Q: The target is a Rhodanobacteraceae glycosyltransferase involved in cell wall biosynthesis.

Target sequence: MHIQHWAPPLACYLWPLASMARRRGKRIVVTVHNPHPHEQAGTFKRIEDRLLRSADVLLAHGARGVQSLRDRLGADAPAVCQVAHGMHVRTEPVVATDADYARLGLDVHRRNVLLFGNLRGYKGLDVLLEAWKSASEQLAGTRLIIAGRFWSGKRHLLSRLSARLLGMSEHAERLQTLLLEARSSGNVMLWEGFHSDADLDALIRVSSFAVFPYLRFSGQSGAACRAAEQGRPVLVSHVGGLPELAIDNSWVCIPGDSQMLADKLVEKVMQTSESRGCDQRQLDMVRCFDWARVADDHGAIYRELL

Starting minibinder: MIVTDYFDEDLDDFFLDIYDPDTGERRIYGFGEEVAGTYEPARLMPKTDDEEEFQKYTRAIEEYLEELLR

Predicted structure:
């Protein structure tokens, strides 16, 4: 049995499942996607340690992740092996067309910076809007595109009632104030709602880079992976797996630091040439995570267990 | 069998994806407030270091998984 372990709290289910499979004579392989401790992992550390110690082999994608697992588990650790991270490597450049700009109603001469996905509170929309406002003069020639939905749904309904009773509506009012101020600048576009895969891919194609200013409790972002796979650089917070997608540390921010984010946005806008094409540095990083290489690495590990 | 645990940012929920590559069968289970109800991992974990309480919750999860995977 091979476990792809992303979510430390789900060790509550995975350790019993691994125990059941081991009683049936199965070998247990665990790929640890979040090898570094964080606040939630500390809460579930006991059950997660039992899961990890029960494996025949542990896998991690980075040398730092391998060392973190060895340090965490000590002398009784299973073997820890490094494997390539899988991503979709494209055979052809992903290039924006005039049709993409026309479809989106966008000026072909203006640079775009993209945030997309389900915009939960931990994804730092407020920090991004503060950063954009603080550097508004230097960013005036660039459009910020924010595509997705704000927090909504049945859970959101109950949260709205609780927020009213507890005074939490002040956060929502602050965010609305920031949105109004951003719109008055004339260079922030809000594309609220559900978007088709074709629309999201067009938005990525017309963007110079994407930004994911997450605050905490983030694993690996599917949105950030999707942008990176299309050869668009990602400006990310130093949380979870996000730094692994960055070209280098100049594309990584301190979470919650709007001034640092503003400085990085200006720097990356000034460094990014007007281009409809991919960044070759981002494509080279994605190629290190080719699924064909991932299959070869896993094949070698499985042969050693037999 | 490949088992993937993850947090879906769009659904704001935890998922367990169980895939058998030999048969091509795939089962996906949600643990969010609407789907999992009483099975949210944070609610099932004991808040104490008491080993007996920890094993009690673990055994309850084993019984749930045996029923789920039948």
């Amino acid at each position: 049995m091979h476990i792809q372990h992303w979510a430390p709290p789900l060790a509550c289910y995975l350790w019993p499942l691994a125990s059941m499979a081991r009683r049936r004579g199965k070998r247990i392989v665990v790929t640890v996607h979040n090898p570094h401790p964080h606040e939630q992992a500390g809460t579930f550390k006991r059950i997660e340690d039992r899961l990890l110690r029960s494996a025949d082999v542990l896998l991690a994608h980075g040398a730092r992740g391998v060392q973190s697992l060895r340090d965490r588990l000590g002398a009784d650790a299973p073997a820890v092996c490094q494997v390539a991270h899988g991503m979709h490597v494209r055979t052809e450049p992903v290039v924006a067309t005039d049709a993409d700009y026309a479809r989106l109603g966008l000026d072909v001469h203006r640079r775009n910076v993209l945030l997309f996905g389900n915009l939960r509170g931990y994804k730092g929309l407020d920090v991004l809007l503060e950063a954009w406002k603080s550097a508004s003069e230097q960013l005036a020639g660039t459009r910020l595109i924010i595509a997705g939905r704000f927090w909504s749904g049945k859970r959101h309904l109950l949260s709205r009632l609780s927020a009213r009773l507890l005074g939490m509506s002040e956060h929502a009012e602050r965010l609305q104030t920031l949105l109004l101020e951003a719109r008055s600048s004339g260079n922030v576009m809000l594309w609220e709602g559900f978007h088709s895969d074709a629309d999201l891919d067009a938005l990525i194609r017309v963007s110079s880079f994407a930004v994911f200013p997450y605050l905490r409790f983030s694993g690996q972002s599917g949105a950030a992976c999707r942008a990176a796979e299309q050869g668009r650089p990602v400006l990310v917070s130093h949380v979870g797996g996000l730094p692994e997608l960055a070209i280098d540390n100049s594309w990584v921010c301190i979470p919650g630091d709007s001034q640092m984010l503003a400085d990085k946005l200006v720097e990356k806008v000034m460094q990014t040439s007007e281009s409809r094409g991919c960044d070759q540095r981002q494509l080279d990083m994605v190629r290190c995570f080719d699924w064909a290489r991932v299959a070869d690495d896993h094949g070698a590990i499985y042969r050693e267990l037999l | 069998m490949i088992v993937t645990d993850y947090f879906d940012e769009d659904l704001d929920d935890f998922f367990l994806d169980i895939y058998d590559p030999d048969t091509g069968e795939r089962r996906i289970y949600g643990f969010g407030e609407e789907v999992a109800g009483t099975y949210e991992p944070a609610r099932l974990m004991p808040k104490t270091d008491d080993e007996e309480e920890f094993q009690k919750y673990t055994r309850a999860i084993e019984e749930y998984l045996e029923e789920l995977l039948r």

A: Every structure and binding outcome discussed here is a computational prediction, not a measurement.

Q: What do E9S and D12S, the first trial's edits, do to affinity?

A: They leave predicted affinity about the same, so the starting design stays. The binder's loop residue Glu9 and strand residue Asp12 form salt bridges with target Lys123 and Arg155, respectively. Neither serine keeps a steady contact, which suggests that these charge pairs add little.

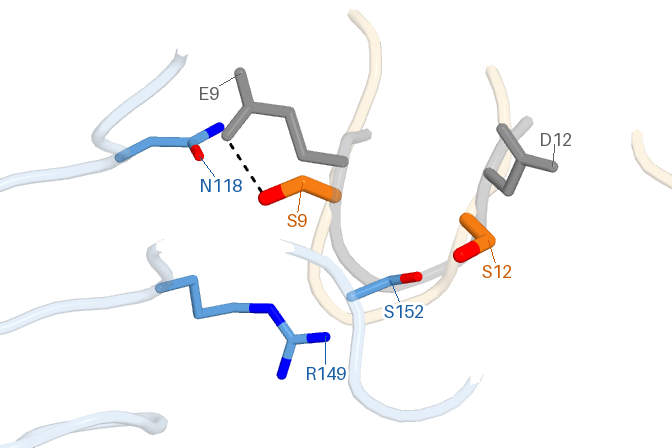
E9S and D12S near target Asn118, Arg149 and Ser152, with the old binder laid onto the new pose, old side chains gray, new ones orange and target residues blue. Throughout, dashed lines are the polar contacts of just the one model drawn; the text goes by what most predictions agree on, which may be fewer bonds.

Q: Would F31Y with Y39S disrupt binding?

A: Yes, predicted binding is worse. In the binder's first helix, Phe31 rests against target Leu10 and Tyr13, while Tyr39 has no steady partner. An added hydroxyl may suit that greasy patch poorly, but the variant cannot be placed reliably, so the cause is uncertain.

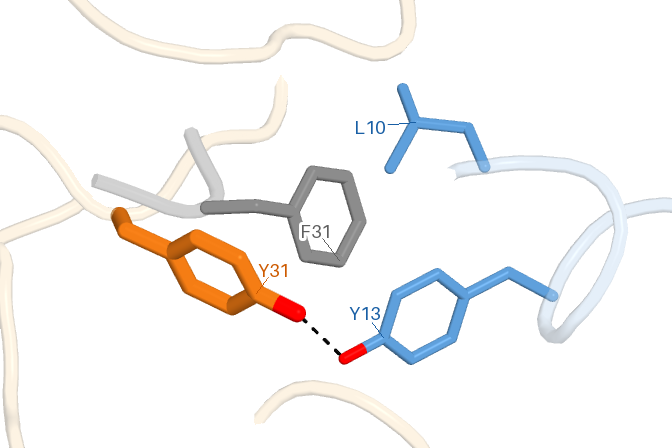
F31Y beside target Leu10 and Tyr13.

Q: I need a binder at least as good as the best design so far. Does D50Q with E66K clear that bar?

A: No, it is predicted to fall short. Binder Asp50, in a loop, only grazes target Arg46, and Glu66, in the second helix, lies against target Met20. Both edits make the binder more positive near target arginines, which could be unfavorable, though there is no dependable pose to check.

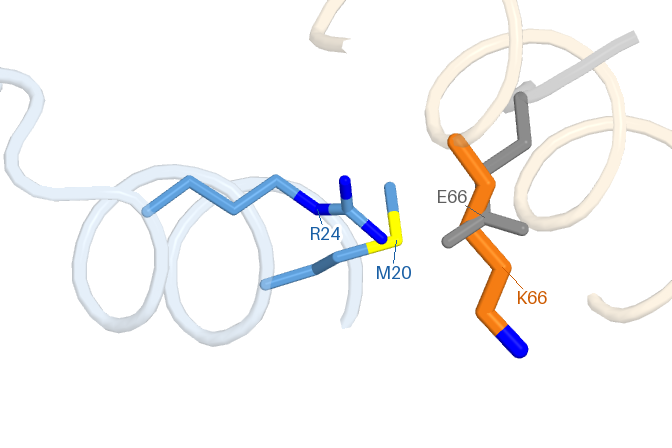
E66K with target Met20 and Arg24.

Q: What happens to affinity when E9W and E66L are introduced?

A: Predicted affinity falls. The edits replace the binder glutamates that meet target Lys123 and Met20, and the new arrangement is uncertain. Since serine is tolerated at position 9, tryptophan's bulk or the change at 66 seems a likelier cause than the missing salt bridge.

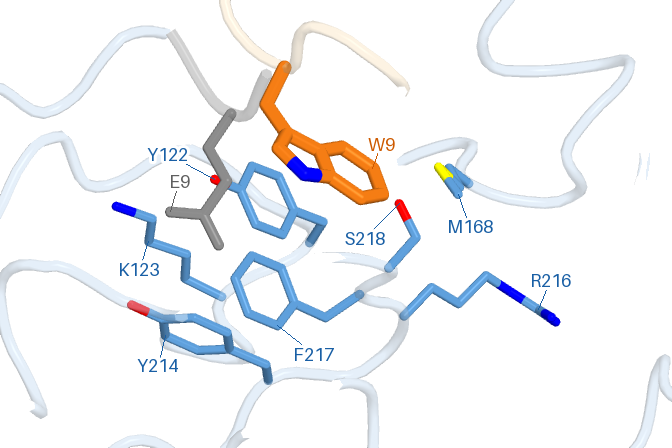
E9W with target residues including Tyr122, Lys123 and Phe217.

Q: Tighter or looser binding after P41I and F54Q?

A: Far looser, by prediction. Binder Pro41, in the first helix, touches target Cys12 and Tyr13. Binder Phe54, in the second, lies against target Arg46, Ile47 and Arg50. Polar glutamine may be a poor substitute for that ring, but no trustworthy pose emerges and either edit could be responsible.

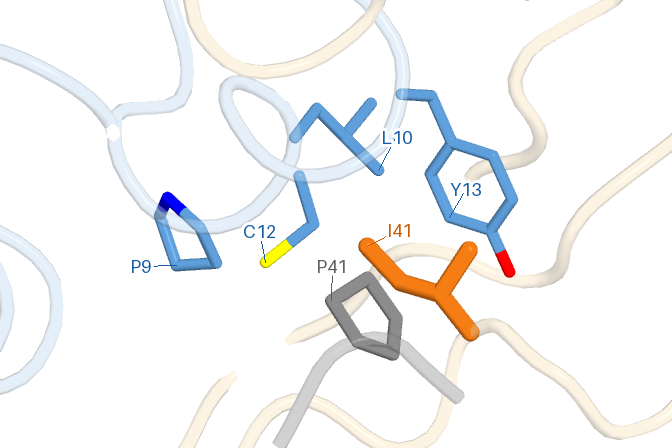
P41I near target Cys12 and Tyr13, with the variant laid onto the earlier pose.

Q: Does the variant with F31I and E34L outperform the best design so far?

A: Yes, it is predicted to bind better, and both edits carry forward. In the first helix, binder Glu34 has no steady contact, whereas Leu34 nestles against target Tyr13 and hydrogen-bonds to it through the backbone. Binder Val35 and Thr38 also gain hydrogen bonds to that tyrosine, while Pro41 and Tyr64 let go of it. Binder Ile31 merely brushes target Pro9 and Leu10, so the gain plausibly comes from the new fit around Tyr13, although neither edit is isolated.

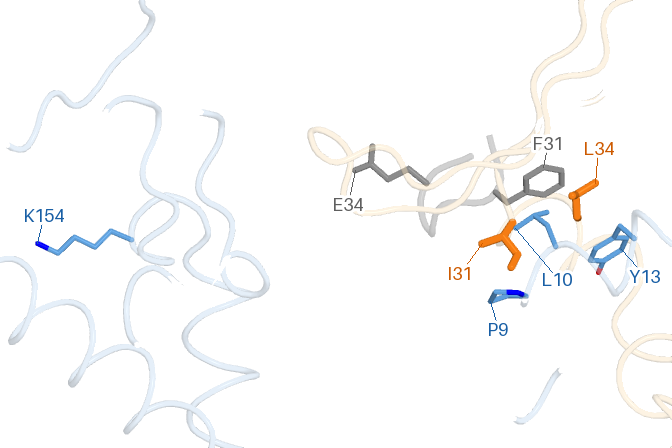
F31I and E34L with target Pro9, Leu10, Tyr13 and Lys154.

Q: What do I31F and A42V do to affinity?

A: They raise predicted affinity greatly, and both are kept. Where isoleucine hardly reaches, the restored binder Phe31 contacts target Pro9, Leu10, Tyr13, Ser162, Leu165 and Leu166. Along the same helix, Val42 meets target Tyr13 and Leu165, where alanine has no lasting contact. The larger side chains appear to fill a mostly hydrophobic surface, though their shares cannot be separated.

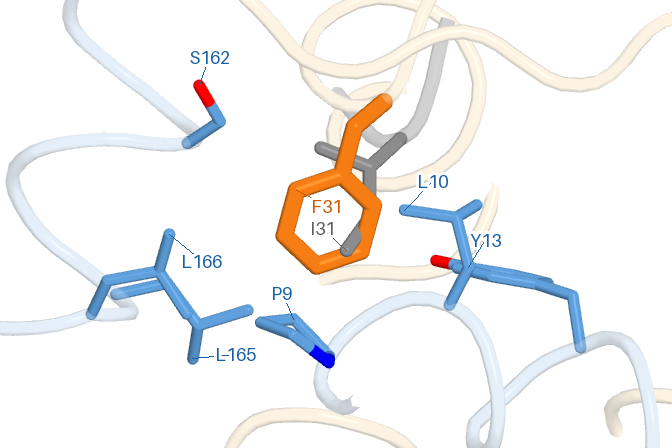
I31F among target Pro9, Leu10, Tyr13, Ser162, Leu165 and Leu166.

Q: Would R43I with L69F disrupt binding?

A: Yes, severely in the prediction. Binder Arg43, in the first helix, skims target Leu165, and isoleucine loses that touch. In the second helix, Phe69 meets target Leu17 more fully than leucine does, but binder Phe54 and Thr58 stop packing against target Trp15. That loss may matter, as the edited residues' own contacts do not explain so large a drop.

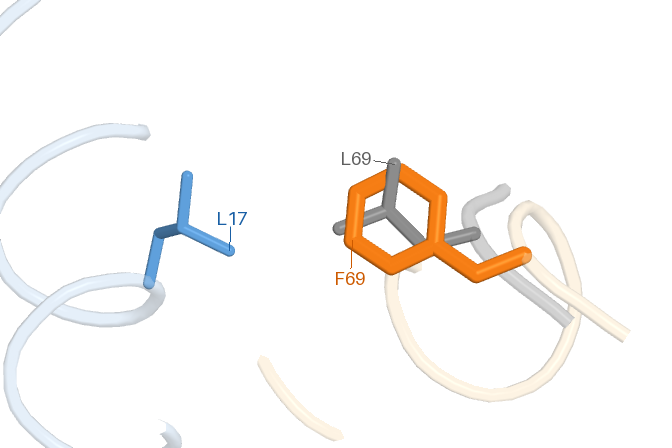
L69F beside target Leu17.

Q: Does D13H with T58M at least match the best design so far?

A: No, its modelled binding falls far short. Binder Asp13, on the second strand, hydrogen-bonds to target Ser162, and Thr58, in the second helix, to target Trp15. Both bonds vanish. Binder His13 finds no steady partner, Met58 lies against target Tyr13, Pro16 and Leu17, and the pose shifts. The longer methionine may push the binder out of position.

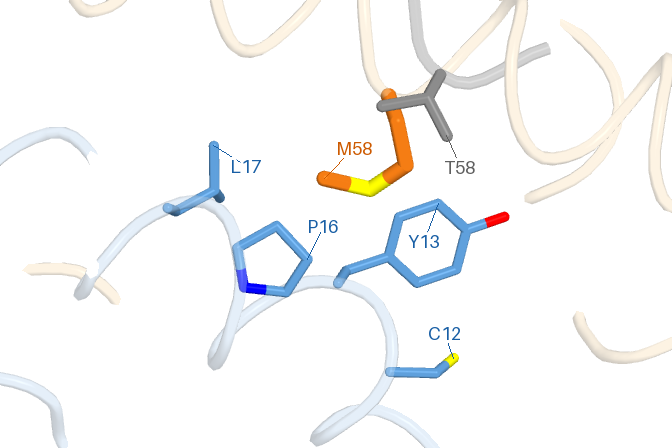
T58M near target Tyr13, Pro16 and Leu17, with the old binder laid onto the new pose.

Q: What happens to affinity with F7L and Y57E?

A: Computed affinity falls sharply. Binder Tyr57, in the second helix, touches target Cys12 and Ile47 and hydrogen-bonds to the Cys12 backbone. Glutamate does neither, and its charge probably suits that nonpolar spot poorly. On the first strand, binder Leu7 gains a contact with target Arg120 that Phe7 lacks, but this does not rescue the pair.

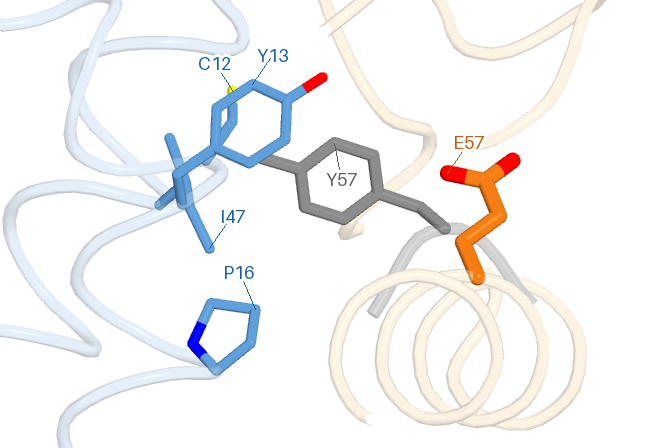
Y57E with target Cys12, Tyr13, Pro16 and Ile47.

Q: Tighter or looser after G32A and K47E?

A: Much looser is the prediction, with no reliable pose. In the first helix, binder Gly32 lightly touches target Leu158 and Ser162, and the backbone of binder Lys47 hydrogen-bonds to target Arg46. Glutamate could in principle keep a backbone bond, so these contacts leave the result unexplained.

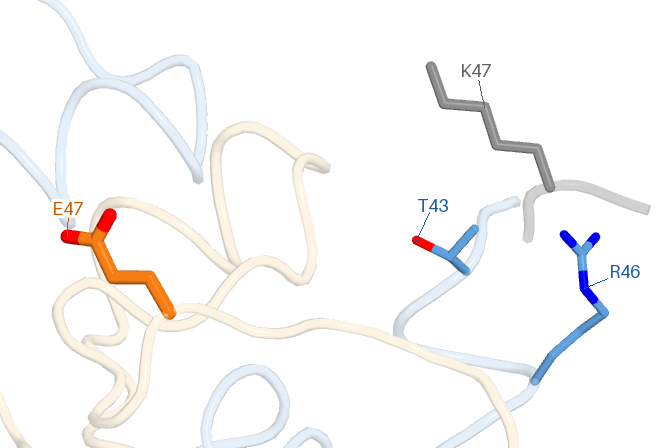
K47E near target Thr43 and Arg46, with the variant laid onto the earlier pose.

Q: Does G32S with P46L outperform the best design so far?

A: Yes, predicted binding improves, and both first-helix edits carry forward. Unlike glycine, binder Ser32 hydrogen-bonds to target Ser162 and the backbone of Ser159. Binder Leu46 keeps proline's backbone bond to target Arg46 and adds packing against Cys12, Phe44 and Ile47. Binder Val35 and Tyr39 also reach target Leu161, although binder Tyr57 loses target Cys12. A hydroxyl among serines and a leucine among nonpolar groups both make chemical sense, and either could drive the gain.

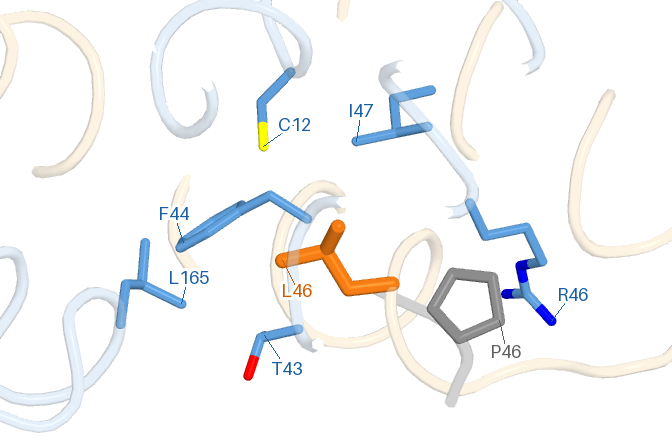
P46L with target residues including Cys12, Phe44, Arg46 and Ile47.

Q: What do D49Y and F54A do to affinity?

A: They reduce expected affinity drastically. The binder's loop residue Asp49 forms a salt bridge with target Arg46, and its Phe54 sits against target Trp15, Ile47 and Arg50. Neither replacement holds a contact, the pose shifts, and binder Phe31 loses target Pro9 and Tyr13. Removing the charge and the ring together seems to unseat the binder.

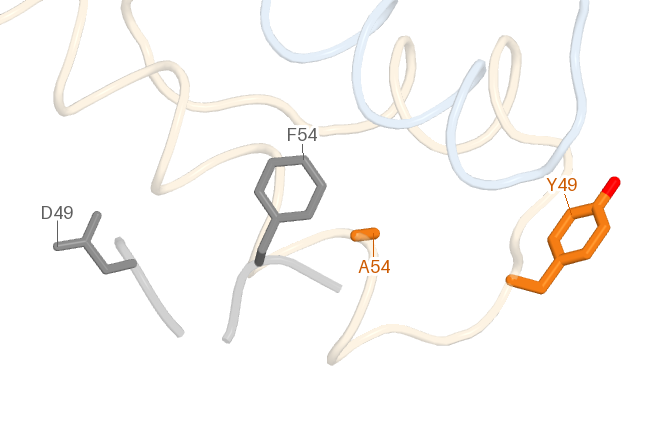
F54A and D49Y, with the old binder laid onto the new pose and no target residue close enough to draw.

Q: Would F54W with E66F disrupt binding?

A: Yes, modelled binding is far worse, and the variant has no convincing placement. Tryptophan may be too large for the space binder Phe54 fills beside target Trp15, or replacing binder Glu66 beside target Met20 may be the problem.

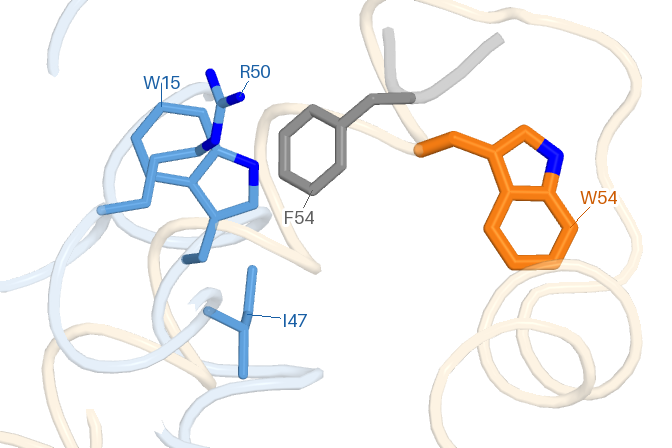
F54W near target Trp15, Ile47 and Arg50, with the variant laid onto the earlier pose.

Q: Which design is best overall?

A: The one carrying G32S, E34L, A42V and P46L, which is predicted to bind far better than the start, with a confidently modelled interface.

Final sequence: MIVTDYFDEDLDDFFLDIYDPDTGERRIYGFSELVAGTYEPVRLMLKTDDEEEFQKYTRAIEEYLEELLR

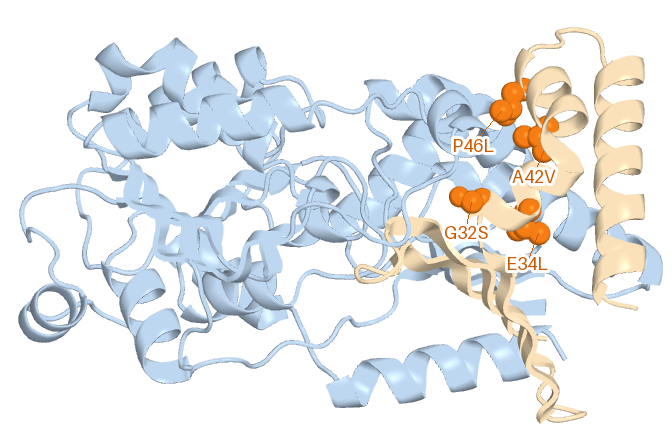
The whole final complex, with the target pale blue, the binder pale orange and side chains that differ from the start as orange spheres.

Q: What does this target want from a binder?

A: The predictions favor a hydrophobic first helix around target Tyr13 and its neighbors: phenylalanine at binder position 31 and aliphatic side chains at 34, 35, 42 and 46, with hydrogen bonds from Ser32 and Thr38. In the second helix, they favor Phe54 and the small, polar Thr58 against target Trp15. The binder's first strand also pairs with target His2 and Gln4, and its Asp49, Glu51 and Glu62 meet target arginines, though these features are largely untested.

The predictions argue against replacing binder Phe54, Tyr57, Thr58 or Glu66, with the caveat that each such edit comes paired with another. They also discourage adding bulk indiscriminately, since a new contact can come with the loss of several existing ones.